Q: The target is an acyl carrier protein from Streptomyces, and its sequence is: MSQDTTVRAAGTGDDASSGAIVTDVMVTITGLPPEVCARPTAALANDLGVDSLQLLEIVETLQGRLGIVVADEVTARVRSVADLQDAVARLMAPAS
The binder is a nanobody, and its starting sequence is: EVQLVESGGGLVQAGGSLRLSCVASGITIGDSPMAWYRQPPGNERDWVATIGRENTYYADSVKGRFTVSRDNAKNTLYLQMNSLEPEDTATYYCWDKDFRIWGQGTLVTVSS

The two are predicted to dock like this:
Amino acid sequence: MSQDTTVRAAGTGDDASSGAIVTDVMVTITGLPPEVCARPTAALANDLGVDSLQLLEIVETLQGRLGIVVADEVTARVRSVADLQDAVARLMAPAS
Amino acid sequence: EVQLVESGGGLVQAGGSLRLSCVASGITIGDSPMAWYRQPPGNERDWVATIGRENTYYADSVKGRFTVSRDNAKNTLYLQMNSLEPEDTATYYCWDKDFRIWGQGTLVTVSS
């Protein structure tokens, strides 16, 4: 199912909401503190101990909460918190 | 039995230093992400620092003053605390992500 590409005003609570949701999902699934889960440079596997099963759980939860579809090849390339944040931001953004 | 035991807490004057230890038994800590937290009197437990395989991460309030390290030969996580302030007064806990276990805590009191 394709995403609706409706353009929205940027820079409101909605931006904080999507980034906050990514952090909240990571905290819930990993048990790590929000300050680390929000840290862009944190390595998911090596520093946060997010294995492939936890990553899939994180991605599935984000898809349901945000109404997005994350392709398997995108998931396979995610290595850092920034990678995950960027992937979600691109999928939530209107077409470039 | 898997457990974490913190030690090294005590009373110290502002500006002083302490090193906390967290000795693990029943597990090997070398690969596990681990963290230090602290609970000030009457407050919620706050994150202090996290150590991963490659990098370490610090709360802004302690950055530059606290250093986390581990010694895998001794199965021990350390927290070196320098330039201590009264606001650092808390019970300090270590935590292991993989086993999701906490230590019992060690009290640090920083007097002015």
Every structure and every effect on binding discussed here is computed; none has been measured. The first round makes two mutations together, Pro33 to Trp in CDR1 and Arg53 to Asp in CDR2. In the starting design, Pro33 packs against the target's Asp47, Leu48 and Gly49. Arg53 packs against the target's Asn46 and hydrogen-bonds to it through both backbone and side chain. Gain, loss or neutral for binding?

A: Loss, by prediction, so the starting design remains the best design so far. Neither new side chain can be placed with confidence, so the contacts don't explain the result. One possible reason is that Asp53 swaps a positive charge for a negative one close to the target's Asp47. The bulky Trp33 could equally be at fault, and this round cannot separate them.

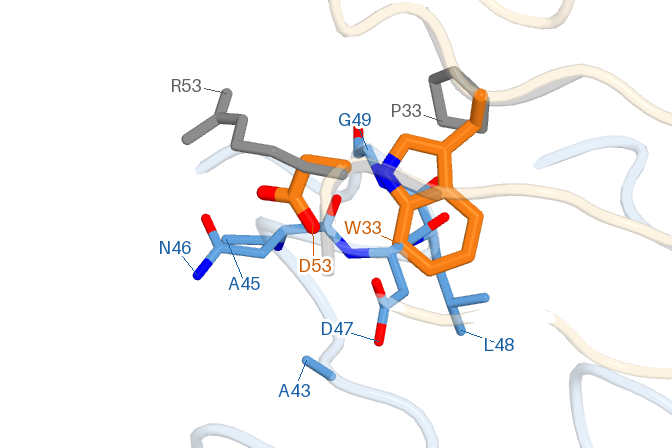
Pro33 to Trp and Arg53 to Asp, with old side chains in gray, new ones in orange and the target's Ala43, Ala45, Asn46, Asp47, Leu48 and Gly49 in blue, the variant being laid onto the earlier design's pose. These views use one predicted model apiece and draw its polar contacts as dashes; the description keeps to bonds found in a majority of the models.

Q: Next is Thr50 to Asn, at the start of CDR2. Thr50 only grazes the target's Pro33 and Val36. Is the mutation harmful or helpful?

A: Neither, apparently: the predicted binding is about the same, and Thr50 stays. Asn50 now packs against the target's Val36, but the binder's Tyr37 gives up its packing on the target's Pro33. The likely reading is that one small contact is traded for another.

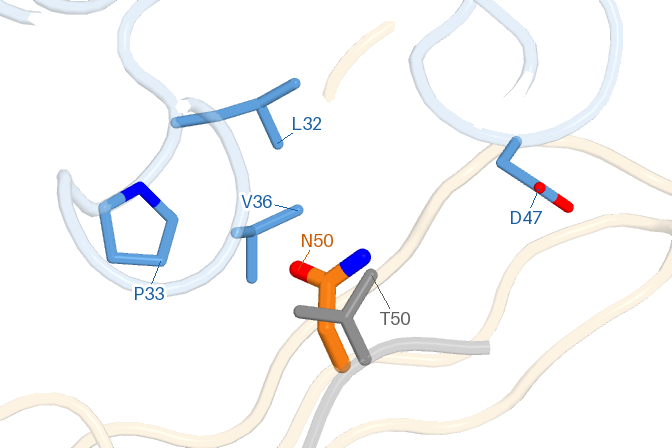
Thr50 to Asn, shown with the target's Leu32, Pro33, Val36 and Asp47.

Q: Then Tyr57 to Phe, in CDR2. Tyr57 packs against the target's Ala42 and Asp47, and its side chain hydrogen-bonds to Asp47. Does losing the hydroxyl make this a worse binder or a better one?

A: Better, the predictions say, and Phe57 is carried forward. The hydrogen bond goes, but the ring now packs against the target's Val36 and Arg39 as well as Ala42 and Asp47. Tyr37 loses its packing on the target's Pro33, and Trp95 its packing on Gly31. Probably the less polar ring suits the nonpolar surface of Val36 and Ala42.

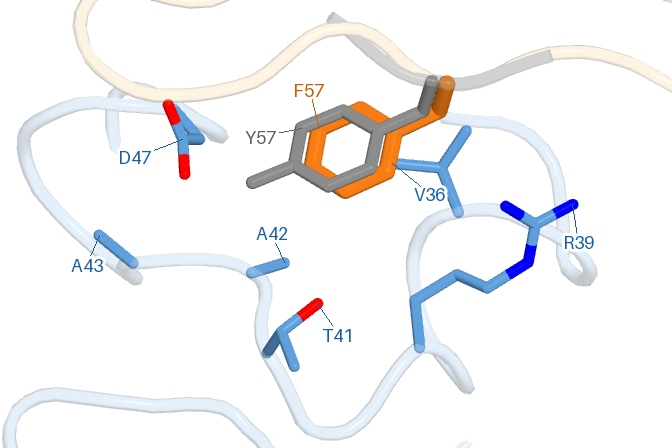
Tyr57 to Phe, shown with the target's Val36, Arg39, Thr41, Ala42, Ala43 and Asp47.

Q: With Phe57 in place, two mutations come together: Pro33 to Val in CDR1 and Tyr58 to Phe in CDR2. Pro33 packs against the target's Asp47, Leu48 and Gly49, while Tyr58 hydrogen-bonds to Arg39 through its backbone. What happens to the bound state?

A: It is predicted to be stabilised, and both mutations are carried forward. Val33 packs against the target's Leu32, Asp47 and Leu48, letting go of Gly49. Phe58 keeps the backbone hydrogen bond to Arg39, and the side chain of Arg100 gains one to the backbone of Thr30. Nonpolar Val33 beside Leu32 and Leu48 may help, but the two mutations were never tried apart, so neither earns the credit alone.

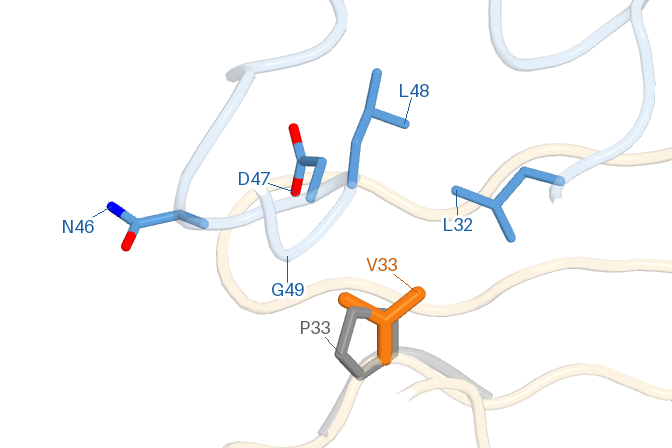
Pro33 to Val, shown with the target's Leu32, Asn46, Asp47, Leu48 and Gly49.

Q: Now Arg53 to Ile. In the best design so far, Arg53 packs against the target's Asn46, bonds to it through backbone and side chain, and makes a backbone hydrogen bond to Asp47. Gain, loss or neutral?

A: Neutral, as modelled, and Arg53 stays. Ile53 cannot make the side-chain hydrogen bond, but it keeps the packing and both backbone hydrogen bonds. Those surviving contacts may be why the charged side chain is dispensable here.

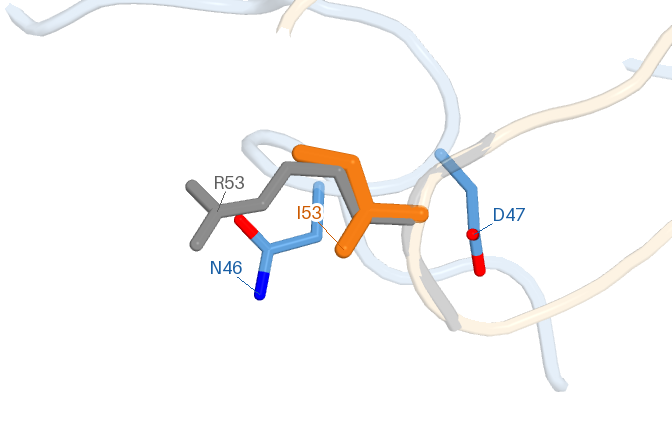
Arg53 to Ile, shown with the target's Asn46 and Asp47.

Q: Next door is Gly52, also in CDR2, which just brushes the target's Asn46 and Asp47. It is changed to Asn. Harmful or helpful?

A: Harmful, apparently, and by a large margin in the predictions; Gly52 stays. Asn52 has no reliable modelled position, so there are no new contacts to read. A plausible cause is size: glycine has no side chain, and there may be no room for one so close to the target.

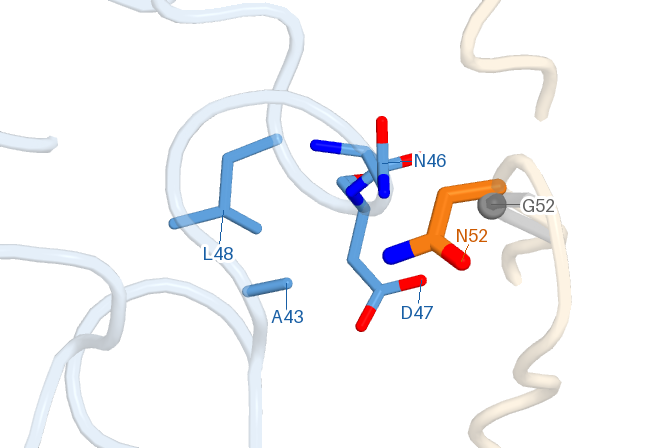
Gly52 to Asn, laid onto the earlier design's pose, with the target's Ala43, Asn46, Asp47 and Leu48.

Q: Back to position 57, with Phe57 to Leu. Phe57 packs against the target's Val36, Arg39, Ala42 and Asp47. Would leucine make binding worse or better?

A: Neither worse nor better, by prediction, so Phe57 stays. Leu57 makes only light contact with the target's Val36, Arg39, Ala42 and Leu48, and the backbone of Glu54 loses its hydrogen bond to Asp47. Leucine is still nonpolar, which may offset the thinner contact.

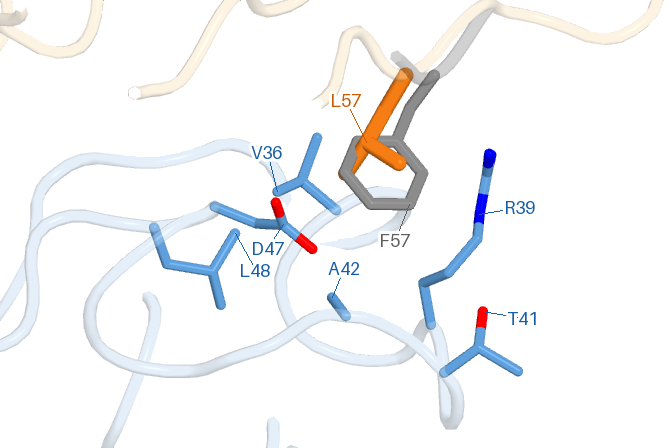
Phe57 to Leu, shown with the target's Val36, Arg39, Thr41, Ala42, Asp47 and Leu48.

Q: Arg53 to Ile returns, now paired with Asn55 to Ser, both in CDR2. Arg53 has the Asn46 and Asp47 contacts already described. Asn55 packs against the target's Asp47 and hydrogen-bonds to it through both backbone and side chain. How does the bound state respond?

A: It is predicted to be destabilised, and neither mutation is kept. Ile53 holds on to Asn46 but loses its backbone hydrogen bond to Asp47. Ser55 keeps both hydrogen bonds to Asp47 but no longer packs on it. Since Ile53 alone was neutral, the smaller serine, or its combination with Ile53, is the likelier source of the loss.

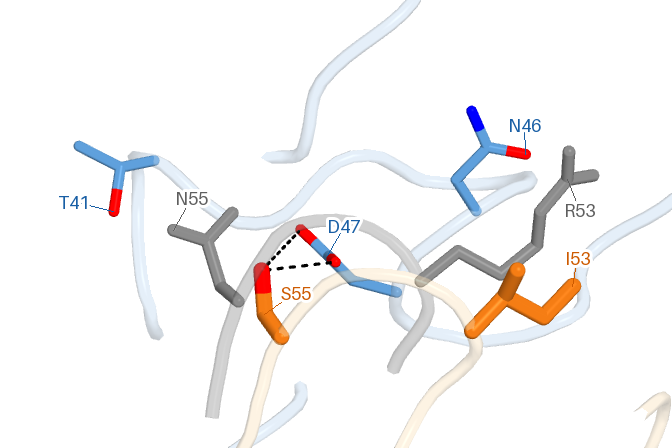
Arg53 to Ile and Asn55 to Ser, shown with the target's Thr41, Asn46 and Asp47.

Q: Gly52 is now changed to Lys. The glycine still only brushes Asn46 and Asp47 of the target. Gain, loss or neutral?

A: Loss, and a large one in the predictions; Gly52 stays. Lys52 cannot be placed confidently either. Its positive charge might have been expected to suit the target's Asp47, so bulk at this position is the likelier problem.

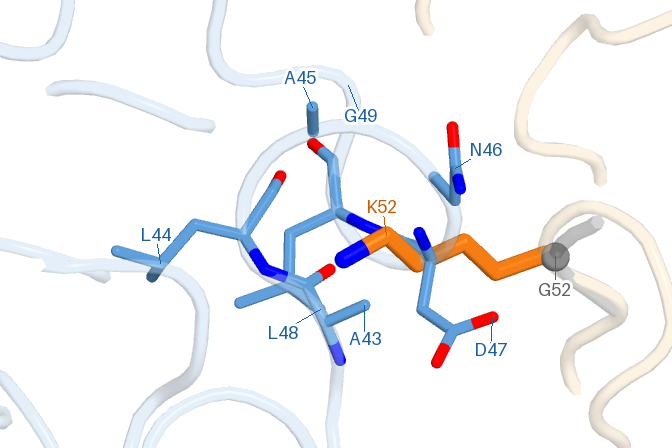
Gly52 to Lys, laid onto the earlier design's pose, with the target's Ala43, Leu44, Ala45, Asn46, Asp47, Leu48 and Gly49.

Q: Thr50 to Asn is tried again, this time on the improved design, where Thr50 lightly touches the target's Leu32 and Val36. Helpful or harmful?

A: Neither, apparently, as the predictions again come out about level, and Thr50 stays. Asn50 packs against the target's Val36, while Phe57 loses its own packing there. Once more, a likely even exchange.

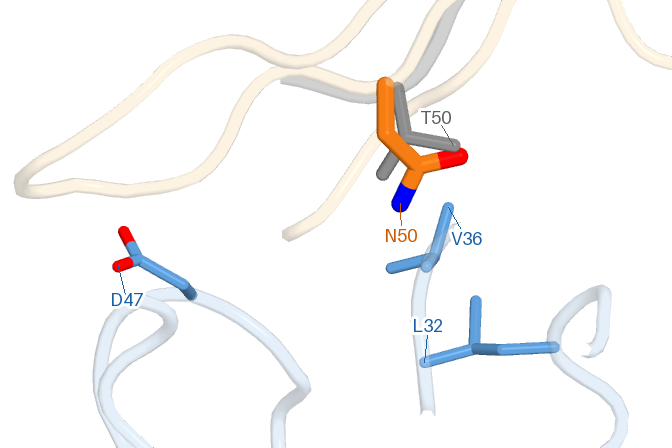
Thr50 to Asn in the improved design, shown with the target's Leu32, Val36 and Asp47.

Q: In CDR3, Arg100 to Gln. The side chain of Arg100 hydrogen-bonds to the backbone of the target's Ile29 and Thr30. Is the binder worse or better for the change?

A: Neither, according to the predictions, and Arg100 stays. Gln100 merely grazes Thr30, and the side chain of Lys97 loses its hydrogen bond to the backbone of Gly49. The contacts alone don't explain why these losses cost nothing; perhaps those hydrogen bonds contribute little.

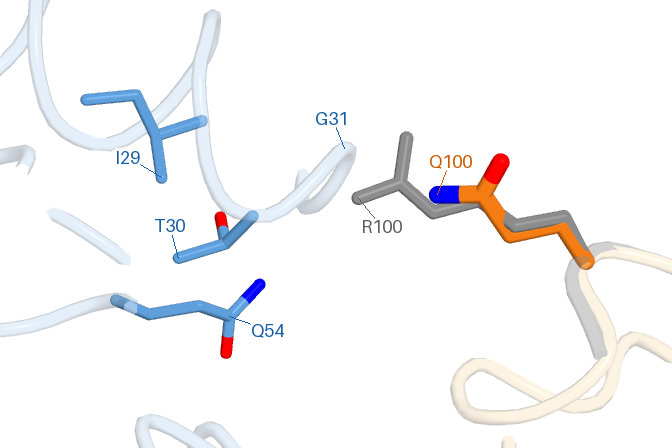
Arg100 to Gln, shown with the target's Ile29, Thr30, Gly31 and Gln54.

Q: Asn55 to Tyr comes next. Asn55 packs against the target's Asp47 and bonds to it through backbone and side chain. What is the effect on the bound state?

A: It is predicted to be strongly destabilised, and Asn55 stays. Tyr55 keeps the packing and the backbone hydrogen bond to Asp47 but loses the side-chain one. That loss, together with the much larger ring, probably accounts for the result.

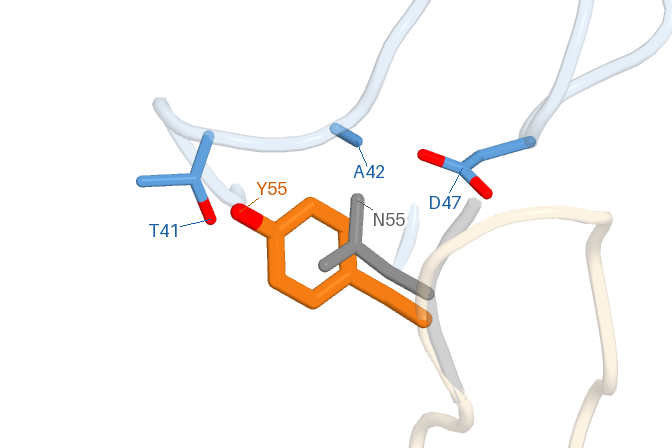
Asn55 to Tyr, shown with the target's Thr41, Ala42 and Asp47.

Q: Gly52 to Phe puts an aromatic ring where the glycine brushes the target's Asn46 and Asp47. Gain, loss or neutral?

A: Loss, again predicted to be large, and Gly52 stays. Phe52 has no dependable modelled position. Polar, charged and aromatic side chains have now all failed here in the predictions, which fits a simple lack of space.

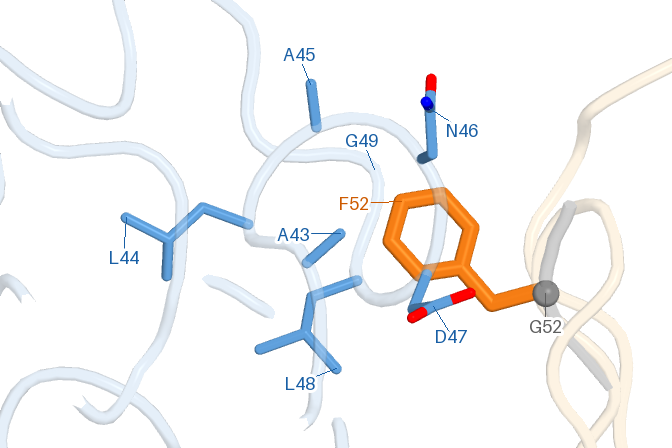
Gly52 to Phe, laid onto the earlier design's pose, with the target's Ala43, Leu44, Ala45, Asn46, Asp47, Leu48 and Gly49.

Q: Phe57 to Gln replaces the ring that packs against the target's Val36, Arg39, Ala42 and Asp47 with a polar chain. Does this help or harm?

A: It harms, apparently, in the predictions, and Phe57 stays. Gln57 still packs against Val36 and Arg39 but leaves Ala42 and Asp47. The backbones of Glu54 and Asn55 also lose their hydrogen bonds to Asp47, though Glu54's negative charge no longer sits close to that residue. A polar side chain is probably a poor match for this largely nonpolar patch.

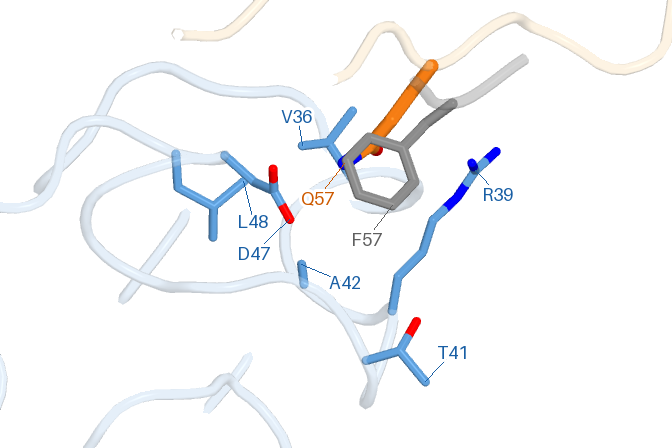
Phe57 to Gln, shown with the target's Val36, Arg39, Thr41, Ala42, Asp47 and Leu48.

Q: Arg53 to Tyr: the arginine packs against the target's Asn46, bonds to it through backbone and side chain, and reaches Asp47 through its backbone. Would tyrosine bind better or worse?

A: Worse, by prediction, so Arg53 stays. Tyr53 keeps the backbone hydrogen bond to Asn46 and packs against Asn46 and Gly49. However, residues 53, 54 and 55 all lose their backbone hydrogen bonds to Asp47, and Phe57 comes off Ala42. Because Ile53 was tolerated, the bulk of the ring is a likelier cause than the missing arginine side chain.

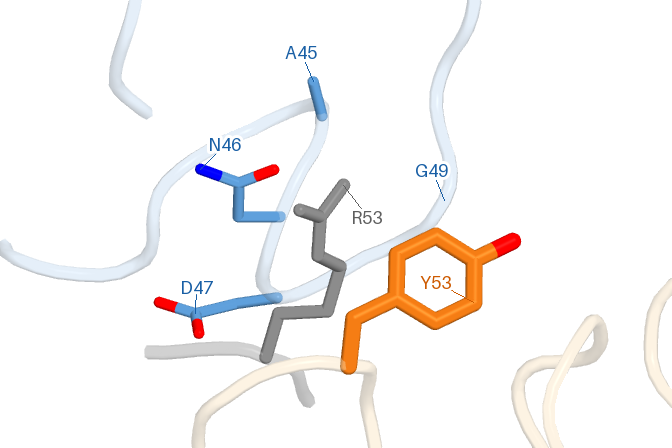
Arg53 to Tyr, shown with the target's Ala45, Asn46, Asp47 and Gly49.

Q: Asp98 to Arg, in CDR3, changes a residue with no steady contact to the target. How does it affect the bound state?

A: The bound state is predicted to be stabilised, and Arg98 is carried forward. It makes no steady contact either, so the contacts don't explain the gain. The target carries a clear excess of acidic residues, so exchanging a negative charge for a positive one may help at a distance.

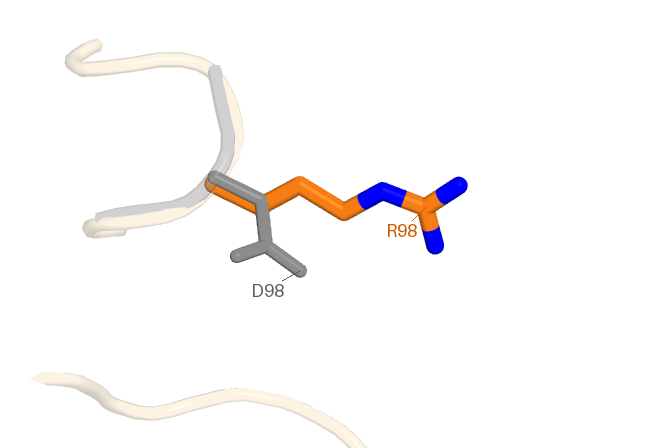
Asp98 to Arg, with no target residue close enough to be drawn.

Q: Which design is the overall best, then?

A: The one with Val33, Phe57, Phe58 and Arg98. It is predicted to be far better than the starting design, with moderate confidence in its modelled interface. Its sequence is: EVQLVESGGGLVQAGGSLRLSCVASGITIGDSVMAWYRQPPGNERDWVATIGRENTFFADSVKGRFTVSRDNAKNTLYLQMNSLEPEDTATYYCWDKRFRIWGQGTLVTVSS

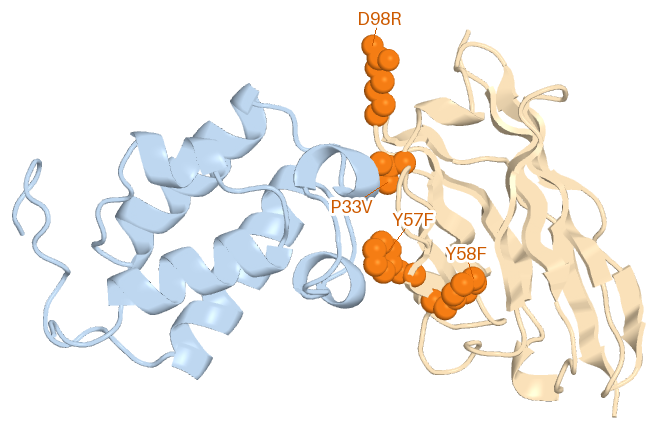
The whole final complex, with the target in pale blue, the binder in pale orange and the side chains that differ from the start as orange spheres.

Q: What does this target want from a binder?

A: The predictions favor a close-fitting CDR2 around the target's Asn46 and Asp47. Position 52 should stay glycine, since every side chain tried there is predicted to be very costly. Position 55 favors asparagine, which both packs on and bonds to Asp47; tyrosine looks clearly bad, and serine is suspect, though it was tried only alongside Ile53. Position 53 accepts arginine or isoleucine but not tyrosine; aspartate is doubtful, having been tested only with Trp33.

Position 57 needs a nonpolar side chain for Val36 and Ala42: phenylalanine or leucine, not glutamine. Val33 and Phe58 are favored as a pair, with their separate shares unknown. Positions 50 and 100 tolerate the swaps tried. Trp47, Trp95 and Lys97 also touch the target in the final model, but were never varied. Finally, positive charge near the interface, as at position 98, may suit this acidic target, though Lys52 shows that charge is unlikely to make up for a poor fit.